# Mutating an antibody against an integration host factor-like protein

The target was an integration host factor-like protein from Actinomycetota, containing a helix-two turn-helix domain. The site comprised two helical stretches and their connecting loop, with hydrophobic side chains among charged and polar ones.

Target sequence: MAVPVLTNEQRIAASAKAVEVRIKRAALRRQLKESQISFNDVLAVAESDDIVSGMRVVTILESLPGIGKVKAATLMETCEIAFSRRMKGLGTTQAQKLRIALNGRAS

Starting antibody Fv: VH: QVQLVQSGAEVKKPGASVKVSCKAFGYTFTKYAIHWVRQAPGQGLEWVGWILLISGSTNYAQKFQGRVTMTRDTSISTAYMELSRLRSDDTAVYYCAREKELFSDSRYLDYWGQGTMVTVSS VL: DIQMTQSPSSVSASVGDRVTIACRASQSIDNSLNWYQQRPGKAPQLLIYAANKLESGVPSRFSGSGSGTDFTLTINSLQPEDFATYYCQQLDIKTSTFGGGTKLEIK

Co-folded model of the target and the binder:
């Protein structure tokens, strides 16, 4: 049985979806960096939004004010979260550990 | 059709509180934010604050910090604004307005409620 | 908070005229500026978003321009139904601010 070849319309739609995903994720990262939304807001959105739930936890952490790649990696390690973990795979206990670690930061 | 329906006019004395409701129809309530904007008689628009409906997180104009509380009940698709320690200069029409779907590359208020007149007089 | 200065506060013009209304932000807001029309006794209605994008159903005689700190609303070929007050709004950060409004009176 032959594998279906994508139509031109299907190729255009797939490209448009990929652009949509990139734009939405960029807007979310900017809003986190600017403190327009919080990590808790992202947790709430990820429960019902596939684009957000598919983002890596470390990418969300890196978007928070004052948290670069090194601090984000340290948080993942300290909270025992696999570096590749996506928001949809973040357990309730792990989310709580991150909340505590983020609130406990002094400097 | 998207529609925001607000509670009716209120008359209050100085020092009292008022709570205005805004019920949403025709869209998925929690995918959006609600802003509250007021307008004193003969005056311009004044932004009061906004609430992110999925989480309940709020941001208020500095002028209203400590006097305003915005909440929502997602089970009935209703947002609320409560303003306490009312003064005569709080007399205004209070509007709720929907912010375009979250995480769009543009932010704006696309649908507005009909307004709720709050009169504060001795 | 970002202050929005709107000018003029009022303008009288004739049907068919071109009218421009200015809005200035106290700091750069890129293109995060919206325009609203408010007819007497009515709630505001969105005209323009992202500085220059027309909302669906808004007549093409309305246009917006500018970026950064200086913005303009232009109404070409003024019509009797354009009697209203116009407001600019910045919505770029955690809070928002409206301009003081411009009342357009038709002669």
């Amino acid at each position: 049985m032959a594998v279906p070849v994508l139509t031109n319309e299907q190729r255009i739609a797939a490209s448009a979806k990929a652009v949509e995903v990139r734009i939405k994720r960029a807007a979310l990262r900017r809003q986190l960096k600017e403190s327009q939304i919080s990590f808790n807001d992202v947790l709430a959105v990820a429960e019902s939004d596939d684009i957000v739930s598919g983002m890596r936890v470390v990418t969300i952490l890196e978007s928070l004010p004052g948290i670069g790649k090194v601090k984000a990696a340290t948080l993942m390690e300290t909270c025992e979260i696999a570096f590749s973990r996506r928001m949809k795979g973040l357990g309730t206990t792990q989310a709580q550990k991150l909340r505590i670690a983020l609130n406990g930061r002094a400097s | 059709q998207v529609q925001l329906v607000q509670s009716g006019a209120e008359v209050k004395k100085p020092g009292a509180s008022v709570k205005v409701s805004c019920k949403a129809f025709g869209y998925t309530f929690t995918k959006y934010a609600i802003h509250w904007v007021r307008q004193a008689p003969g005056q311009g628009l004044e932004w009061v604050g906004w609430i992110l409906l999925i989480s309940g997180s709020t941001n208020y104009a500095q002028k209203f910090q400590g006097r305003v509380t915005m909440t929502r009940d997602t089970s009935i698709s209703t947002a609320y604004m409560e303003l306490s320690r009312l003064r005569s200069d709080d007399t205004a029409v209070y509007y709720c307005a929907r912010e375009k779907e979250l995480f769009s590359d543009s932010r704006y208020l696309d649908y507005w409620g009909q307004g709720t007149m709050v009169t504060v007089s001795s | 908070d970002i202050q929005m200065t709107q000018s003029p506060s009022s303008v009288s013009a004739s049907v068919g005229d071109r009218v421009t209304i200015a809005c200035r932000a106290s700091q750069s807001i890129d293109n995060s500026l919206n325009w609203y029309q408010q007819r007497p006794g009515k709630a505001p209605q969105l005209l323009i978003y992202a500085a220059n994008k027309l909302e669906s159903g808004v007549p093409s005689r309305f246009s917006g321009s500018g970026s950064g700190t200086d913005f303009t609303l232009t109404i070409n070929s003024l019509q009797p139904e354009d009697f209203a007050t116009y407001y600019c709004q910045q919505l770029d950060i955690k809070t928002s601010t409206f301009g003081g409004g411009t009342k357009l009176e038709i002669k």

All structures and effects on binding were computed, not measured. H: and L: mark the antibody's heavy and light chains, unprefixed residues belong to the target, and numbering is sequential along each chain. Each trial mutated the incumbent, the best design so far.

Initially, H:Leu52, H:Ser55 and H:Ser57 in CDR-H2 gathered around Asp41, while H:Ile54 rested against Ala44 and Val45. CDR-H3 met the helices through H:Phe103 and H:Asp105, and CDR-L3 reached the loop through L:Asp92 and L:Lys94.

Trial 1. H:p.Ser57Asn/H:p.Arg107Ser/L:p.Asp92His ranked far worse than the start. H:Ser57 had hydrogen-bonded to Asp41, while Gln36 had a backbone hydrogen bond from L:Asp92 and a light touch from H:Arg107 in CDR-H3. The variant could not be placed reliably, so disruption of these polar contacts was only a possible cause.

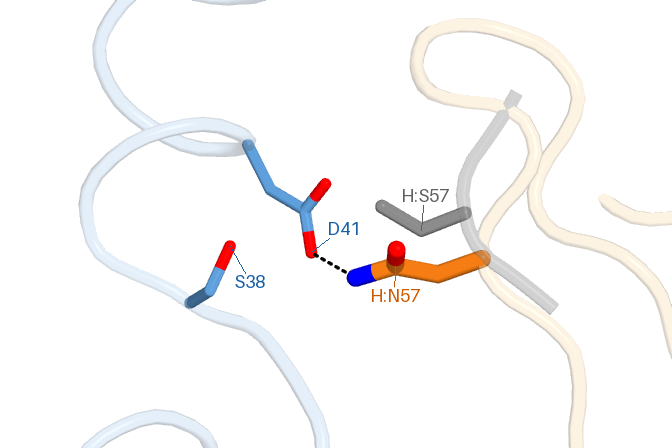
H:p.Ser57Asn near Ser38 and Asp41, with the old side chain gray, the new one orange and target residues blue. Each close-up shows one of several predicted models, with close polar atoms joined by dashes; the text follows the consensus of the predictions, so the two can differ.

Trial 2. With H:p.Ile54Met/H:p.Phe103Tyr/L:p.Lys94Asn, computed binding went down sharply. H:Phe103 had nestled among Lys24, Leu28, Gln31, Ile37 and Val45, a largely nonpolar pocket where tyrosine's hydroxyl might be costly to bury. However, no dependable complex emerged, and the other mutations also replaced packing residues.

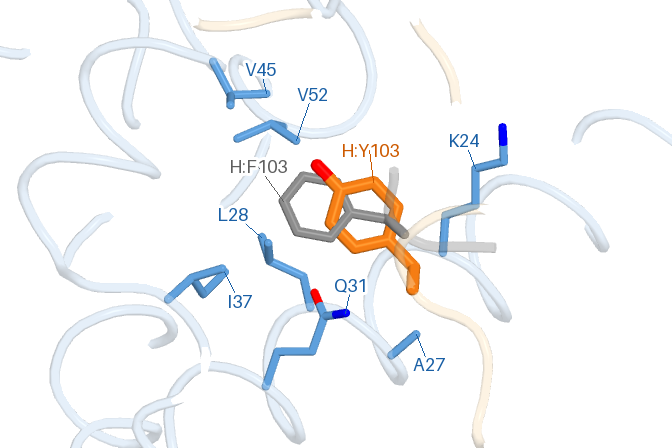
H:p.Phe103Tyr with Leu28, Ile37 and Val45.

Trial 3. H:p.Leu102Met/H:p.Phe103Leu/L:p.Asp92Thr left predicted binding about unchanged and was not kept. H:Leu103 packed against only Lys24 and Leu28, and L:Thr92 lost the bond to Gln36. Meanwhile, H:Met102 reached Val45 and H:Glu101 formed a salt bridge with Lys24, perhaps offsetting those losses.

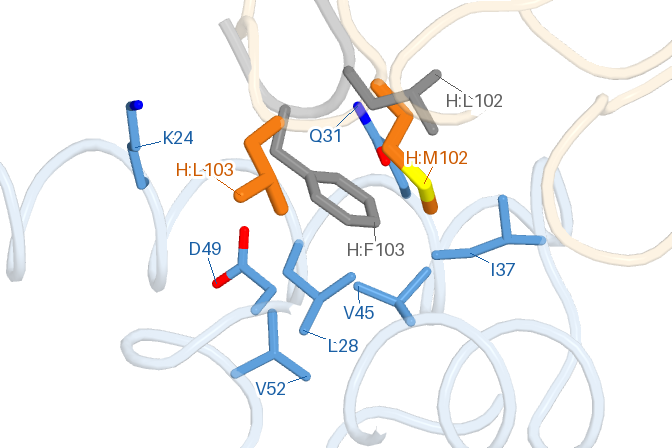
H:p.Leu102Met/H:p.Phe103Leu with Lys24, Leu28 and Val45.

Trial 4. H:p.Arg107His/L:p.Asp92Ser/L:p.Ile93Val was a poorer predicted binder. All three original residues had bordered Gln36, with L:Asp92 bonding to it and the others merely grazing it. Without a trustworthy structure for the variant, the contacts could not explain the decline.

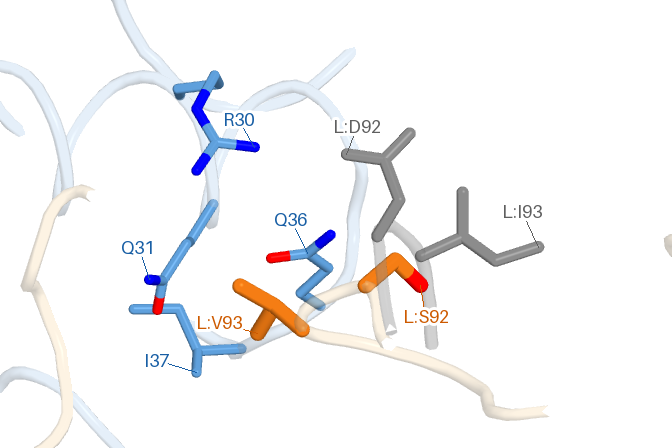
L:p.Asp92Ser/L:p.Ile93Val overlaid on the earlier pose, near Arg30 and Gln36.

Trial 5. H:p.Ile54Ser/H:p.Ser57Asn/H:p.Glu99Asn was predicted to impair binding severely. H:Glu99 had made no lasting target contact. The variant's placement was uncertain, but a small, polar H:Ser54 would cover Ala44 and Val45 poorly, and the longer H:Asn57 might misalign the hydrogen bond to Asp41.

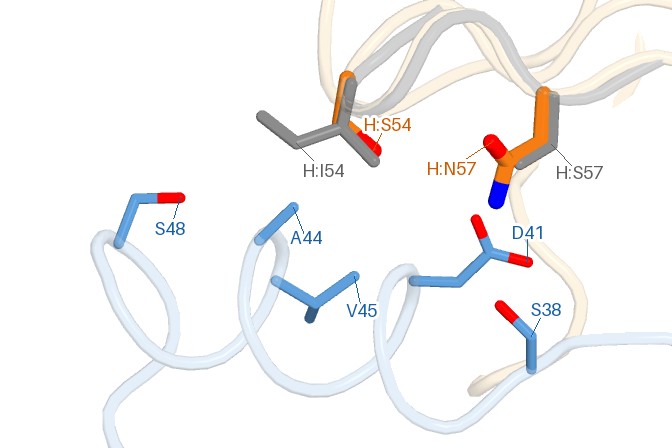
H:p.Ile54Ser/H:p.Ser57Asn overlaid on the earlier pose, near Asp41, Ala44 and Val45.

Trial 6. H:p.Ile54Val/H:p.Asp105Glu was predicted to improve binding and became the incumbent. The smaller but still hydrophobic H:Val54 stayed against Ala44 and Val45, and the longer H:Glu105 lay on Ile23 as aspartate had. These unchanged contacts did not reveal why the pair helped, or which mutation mattered.

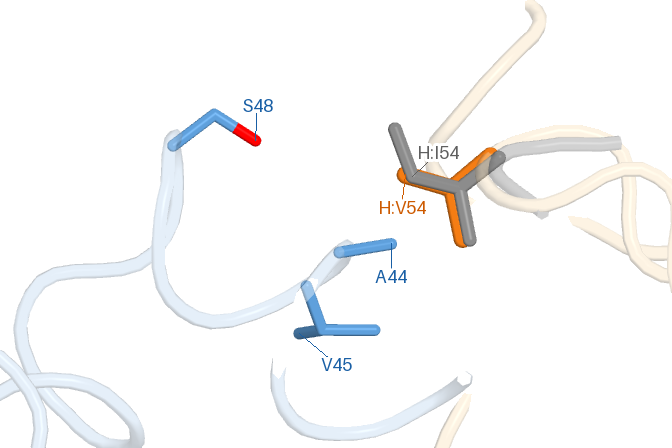
H:p.Ile54Val with Ala44, Val45 and Ser48.

Trial 7. With H:p.Phe103Leu/L:p.Asp92Asn/L:p.Ile93Val, computed binding went up, and all three were carried forward. In the previous incumbent, L:Asp92 had formed a salt bridge with Arg30 but also sat near the like-charged Glu34. Neutral L:Asn92 gave up both while keeping the backbone bond to Gln36, so relief of repulsion may have helped. H:Glu105 gained a backbone hydrogen bond to Arg30, H:Leu103 packed against just Lys24 and Leu28, and L:Val93 still only brushed Gln36.

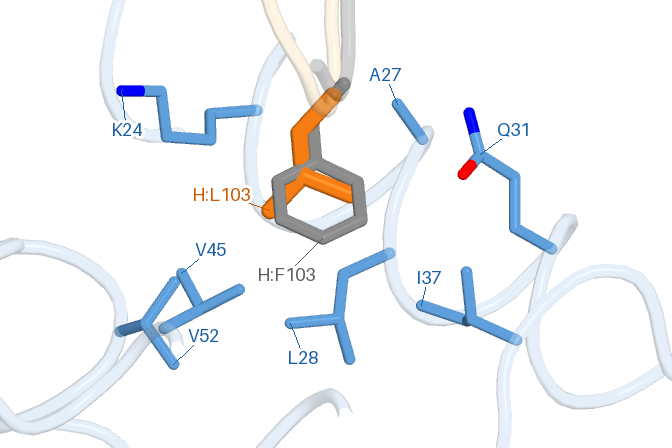
H:p.Phe103Leu with Lys24, Leu28 and Ile37.

Trial 8. H:p.Leu103Val/L:p.Asn92Phe/L:p.Lys94Arg ranked far worse than the incumbent. H:Val103 still met Lys24 and Leu28, and H:Glu101 gained a salt bridge to Lys24. However, L:Phe92 lost the Gln36 bond, and L:Arg94 only skimmed Ser35, where lysine had packed. A looser hold on the target loop was a plausible cause.

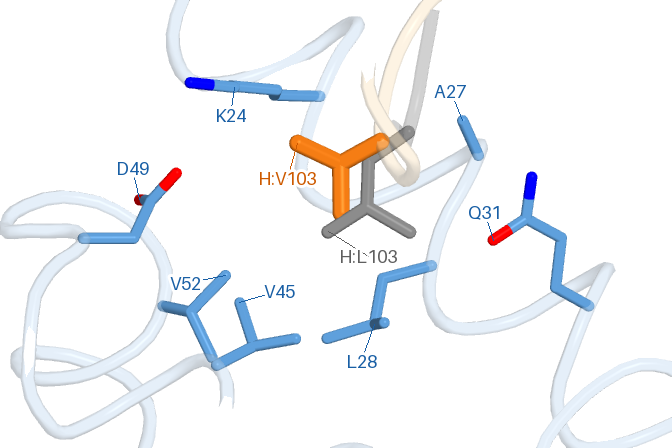
H:p.Leu103Val with Lys24, Leu28 and Val45.

Trial 9. H:p.Ser57His/H:p.Asn59Ser/H:p.Ser104Met was predicted to diminish binding greatly. H:Asn59 had lightly touched Gln36, and H:Ser104 had grazed Ala27, Arg30 and Gln31. Only H:Ser57 had made a hydrogen bond, so a bulky ring beside Asp41 was a reasonable suspect, though no reliable structure was available to check.

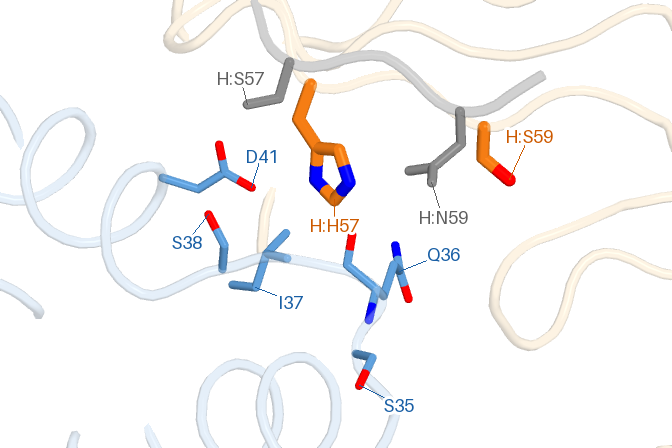
H:p.Ser57His/H:p.Asn59Ser with Gln36, Ser38 and Asp41.

Trial 10. H:p.Ser55Asn/H:p.Ser57Asn/H:p.Arg107Tyr gave a much poorer predicted binder. It replaced both hydroxyls that bonded to Asp41, along with an arginine that by then packed against and hydrogen-bonded to Gln36. The new contacts were unresolved, but these replacements may have held their hydrogen-bond donors at unsuitable distances.

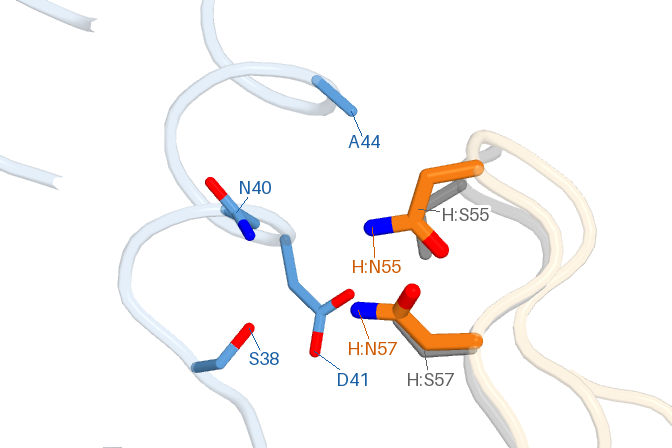
H:p.Ser55Asn/H:p.Ser57Asn overlaid on the earlier pose, near Ser38, Asn40 and Asp41.

Trial 11. After H:p.Ser57Lys/H:p.Glu105Asp/L:p.Lys94Trp, computed binding went down steeply. H:Ser57 had engaged Asp41, H:Glu105 had met Ile23 and Arg30, and L:Lys94 had rested on Ser35. Lysine might have been expected to pair with Asp41, but the modelling settled on no convincing complex, leaving the cause open.

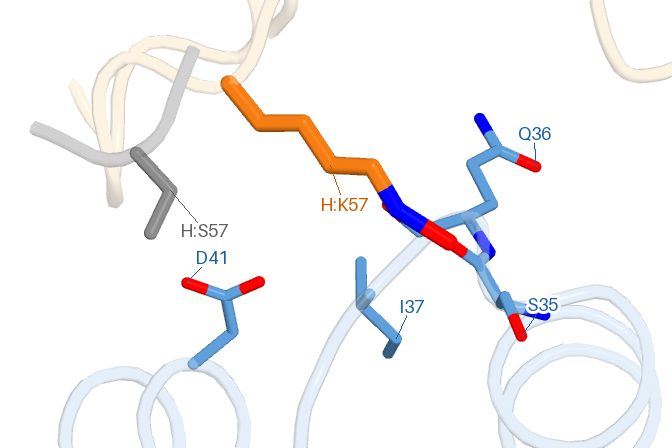
H:p.Ser57Lys with Gln36, Ile37 and Asp41.

Trial 12. H:p.Val54Ser/H:p.Leu103Phe/L:p.Asn92Gly ranked far worse. H:Phe103 filled the pocket out to Val52, H:Glu101 paired with Lys24, and L:Val93 packed against Gln36. Yet H:Ser54 scarcely reached Ala44 and Val45, L:Gly92 lost its Gln36 bond, and the hydrogen bonds from H:Glu105 to Arg30 and H:Arg107 to Gln36 disappeared. The losses apparently outweighed the gains.

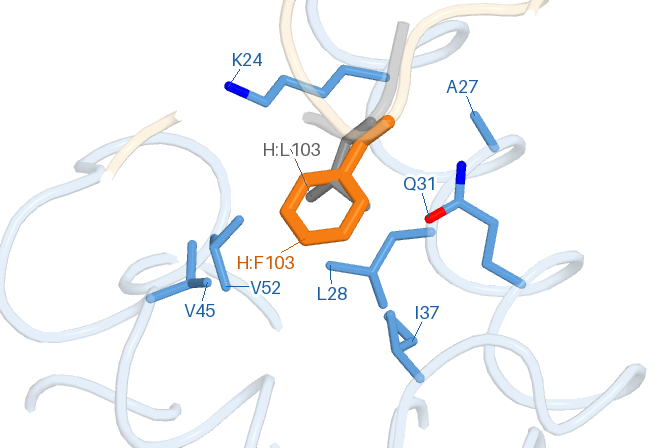
H:p.Leu103Phe with Leu28, Ile37, Val45 and Val52.

Trial 13. H:p.Leu103Phe/L:p.Leu91Phe/L:p.Val93Ile was predicted to boost binding and became the incumbent. H:Phe103 added Ala27, Gln31, Ile37, Val45 and Val52 to leucine's contacts. L:Ile93 made a backbone hydrogen bond to Gln36, and L:Phe91 just reached Arg30, where leucine had made no stable contact. H:Trp50 also settled against Ile37, and H:Asn59 bonded to the Gln36 backbone, although H:Glu101 approached the like-charged Glu20. Fuller packing probably helped, this time with H:Val54 and L:Asn92 retained, but no mutation was isolated.

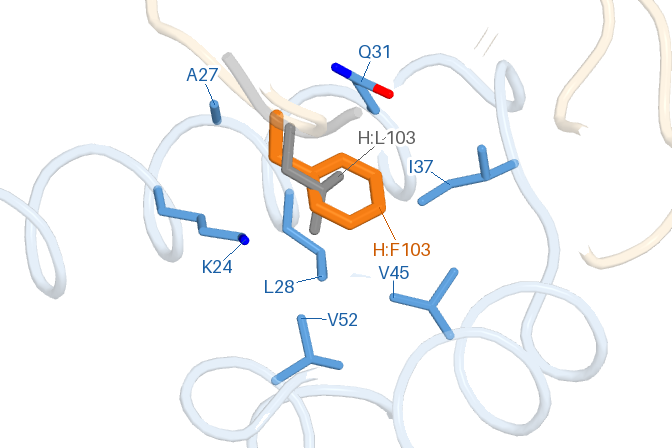
H:p.Leu103Phe with Lys24, Ala27, Gln31 and Ile37.

Trial 14. H:p.Ser104Met/H:p.Glu105Asp was predicted to impair binding greatly. H:Asp105 gained a salt bridge with Arg30 but lost the Ile23 packing and the backbone bond, while H:Met104, like serine, made only glancing contact. Contacts from H:Asn59 to Gln36, H:Phe103 to Ala27 and H:Arg107 to Gln31 also vanished, suggesting a wider shift that the salt bridge could not offset.

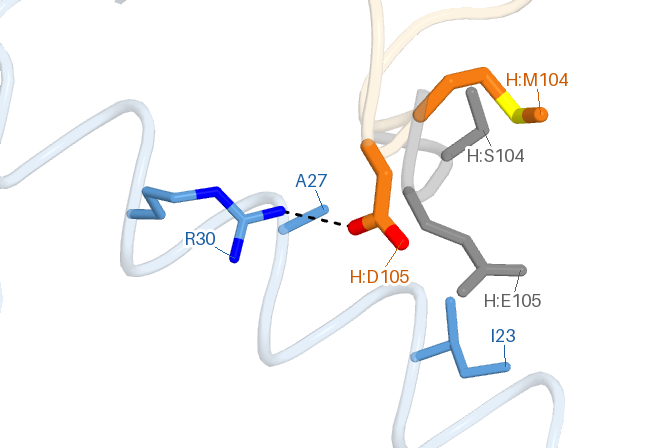
H:p.Ser104Met/H:p.Glu105Asp with Ile23, Ala27 and Arg30.

Trial 15. H:p.Ser57Tyr/H:p.Leu102Trp/H:p.Phe103Val was a far poorer predicted binder. Large rings replaced the serine bonded to Asp41 and a leucine that had brushed Lys24 and Val45, while the pocket residue shrank. Crowding and an underfilled pocket were both possible, but the variant's position was too uncertain to tell.

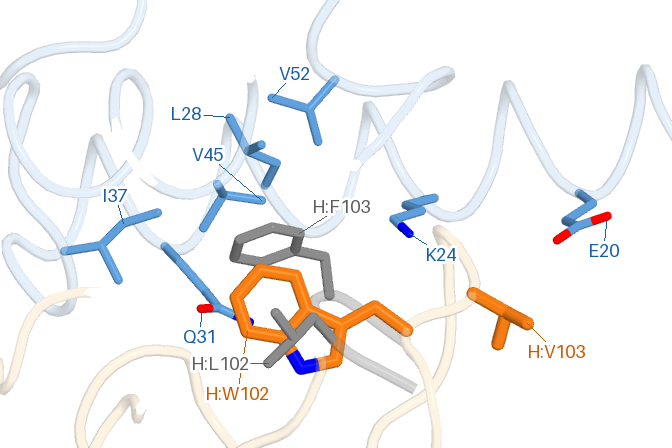
H:p.Leu102Trp/H:p.Phe103Val overlaid on the earlier pose, near Lys24, Leu28 and Val45.

The best design came from trial 13 and differed from the start by H:p.Ile54Val/H:p.Asp105Glu/L:p.Leu91Phe/L:p.Asp92Asn. It ranked far better than the start, and its interface was predicted with moderate confidence.

Final sequence: VH: QVQLVQSGAEVKKPGASVKVSCKAFGYTFTKYAIHWVRQAPGQGLEWVGWILLVSGSTNYAQKFQGRVTMTRDTSISTAYMELSRLRSDDTAVYYCAREKELFSESRYLDYWGQGTMVTVSS VL: DIQMTQSPSSVSASVGDRVTIACRASQSIDNSLNWYQQRPGKAPQLLIYAANKLESGVPSRFSGSGSGTDFTLTINSLQPEDFATYYCQQFNIKTSTFGGGTKLEIK

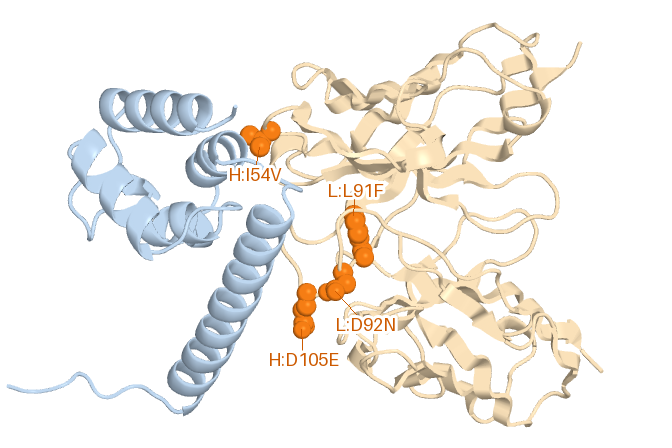
The final complex, with the target pale blue, the antibody pale orange and side chains differing from the start as orange spheres.

The predictions favored a hydrophobic center bordered by hydrogen bonds. H:Phe103 filled the pocket around Leu28, Ile37 and Val45 most fully, although leucine was tolerated. Ala44 and Val45 suited a branched nonpolar residue such as H:Val54, and Asp41 suited the small hydroxyls of H:Ser55 and H:Ser57. H:Glu105 spanned Ile23 and Arg30, and neutral L:Asn92 ended with a backbone bond to Arg30. The target loop was held by H:Asn59, H:Arg107 and L:Ile93 at Gln36, and by H:Trp50 at Ile37.

The predictions disfavored every design that replaced H:Ser57 or L:Lys94, as well as those with H:Ser54, H:Val103, H:Tyr103 or H:Met104. Because mutations always came in groups, these were warnings rather than individual verdicts. Overall, the predictions favored preserving the packing and hydrogen bonds together, and a new salt bridge did not rescue designs that gave them up.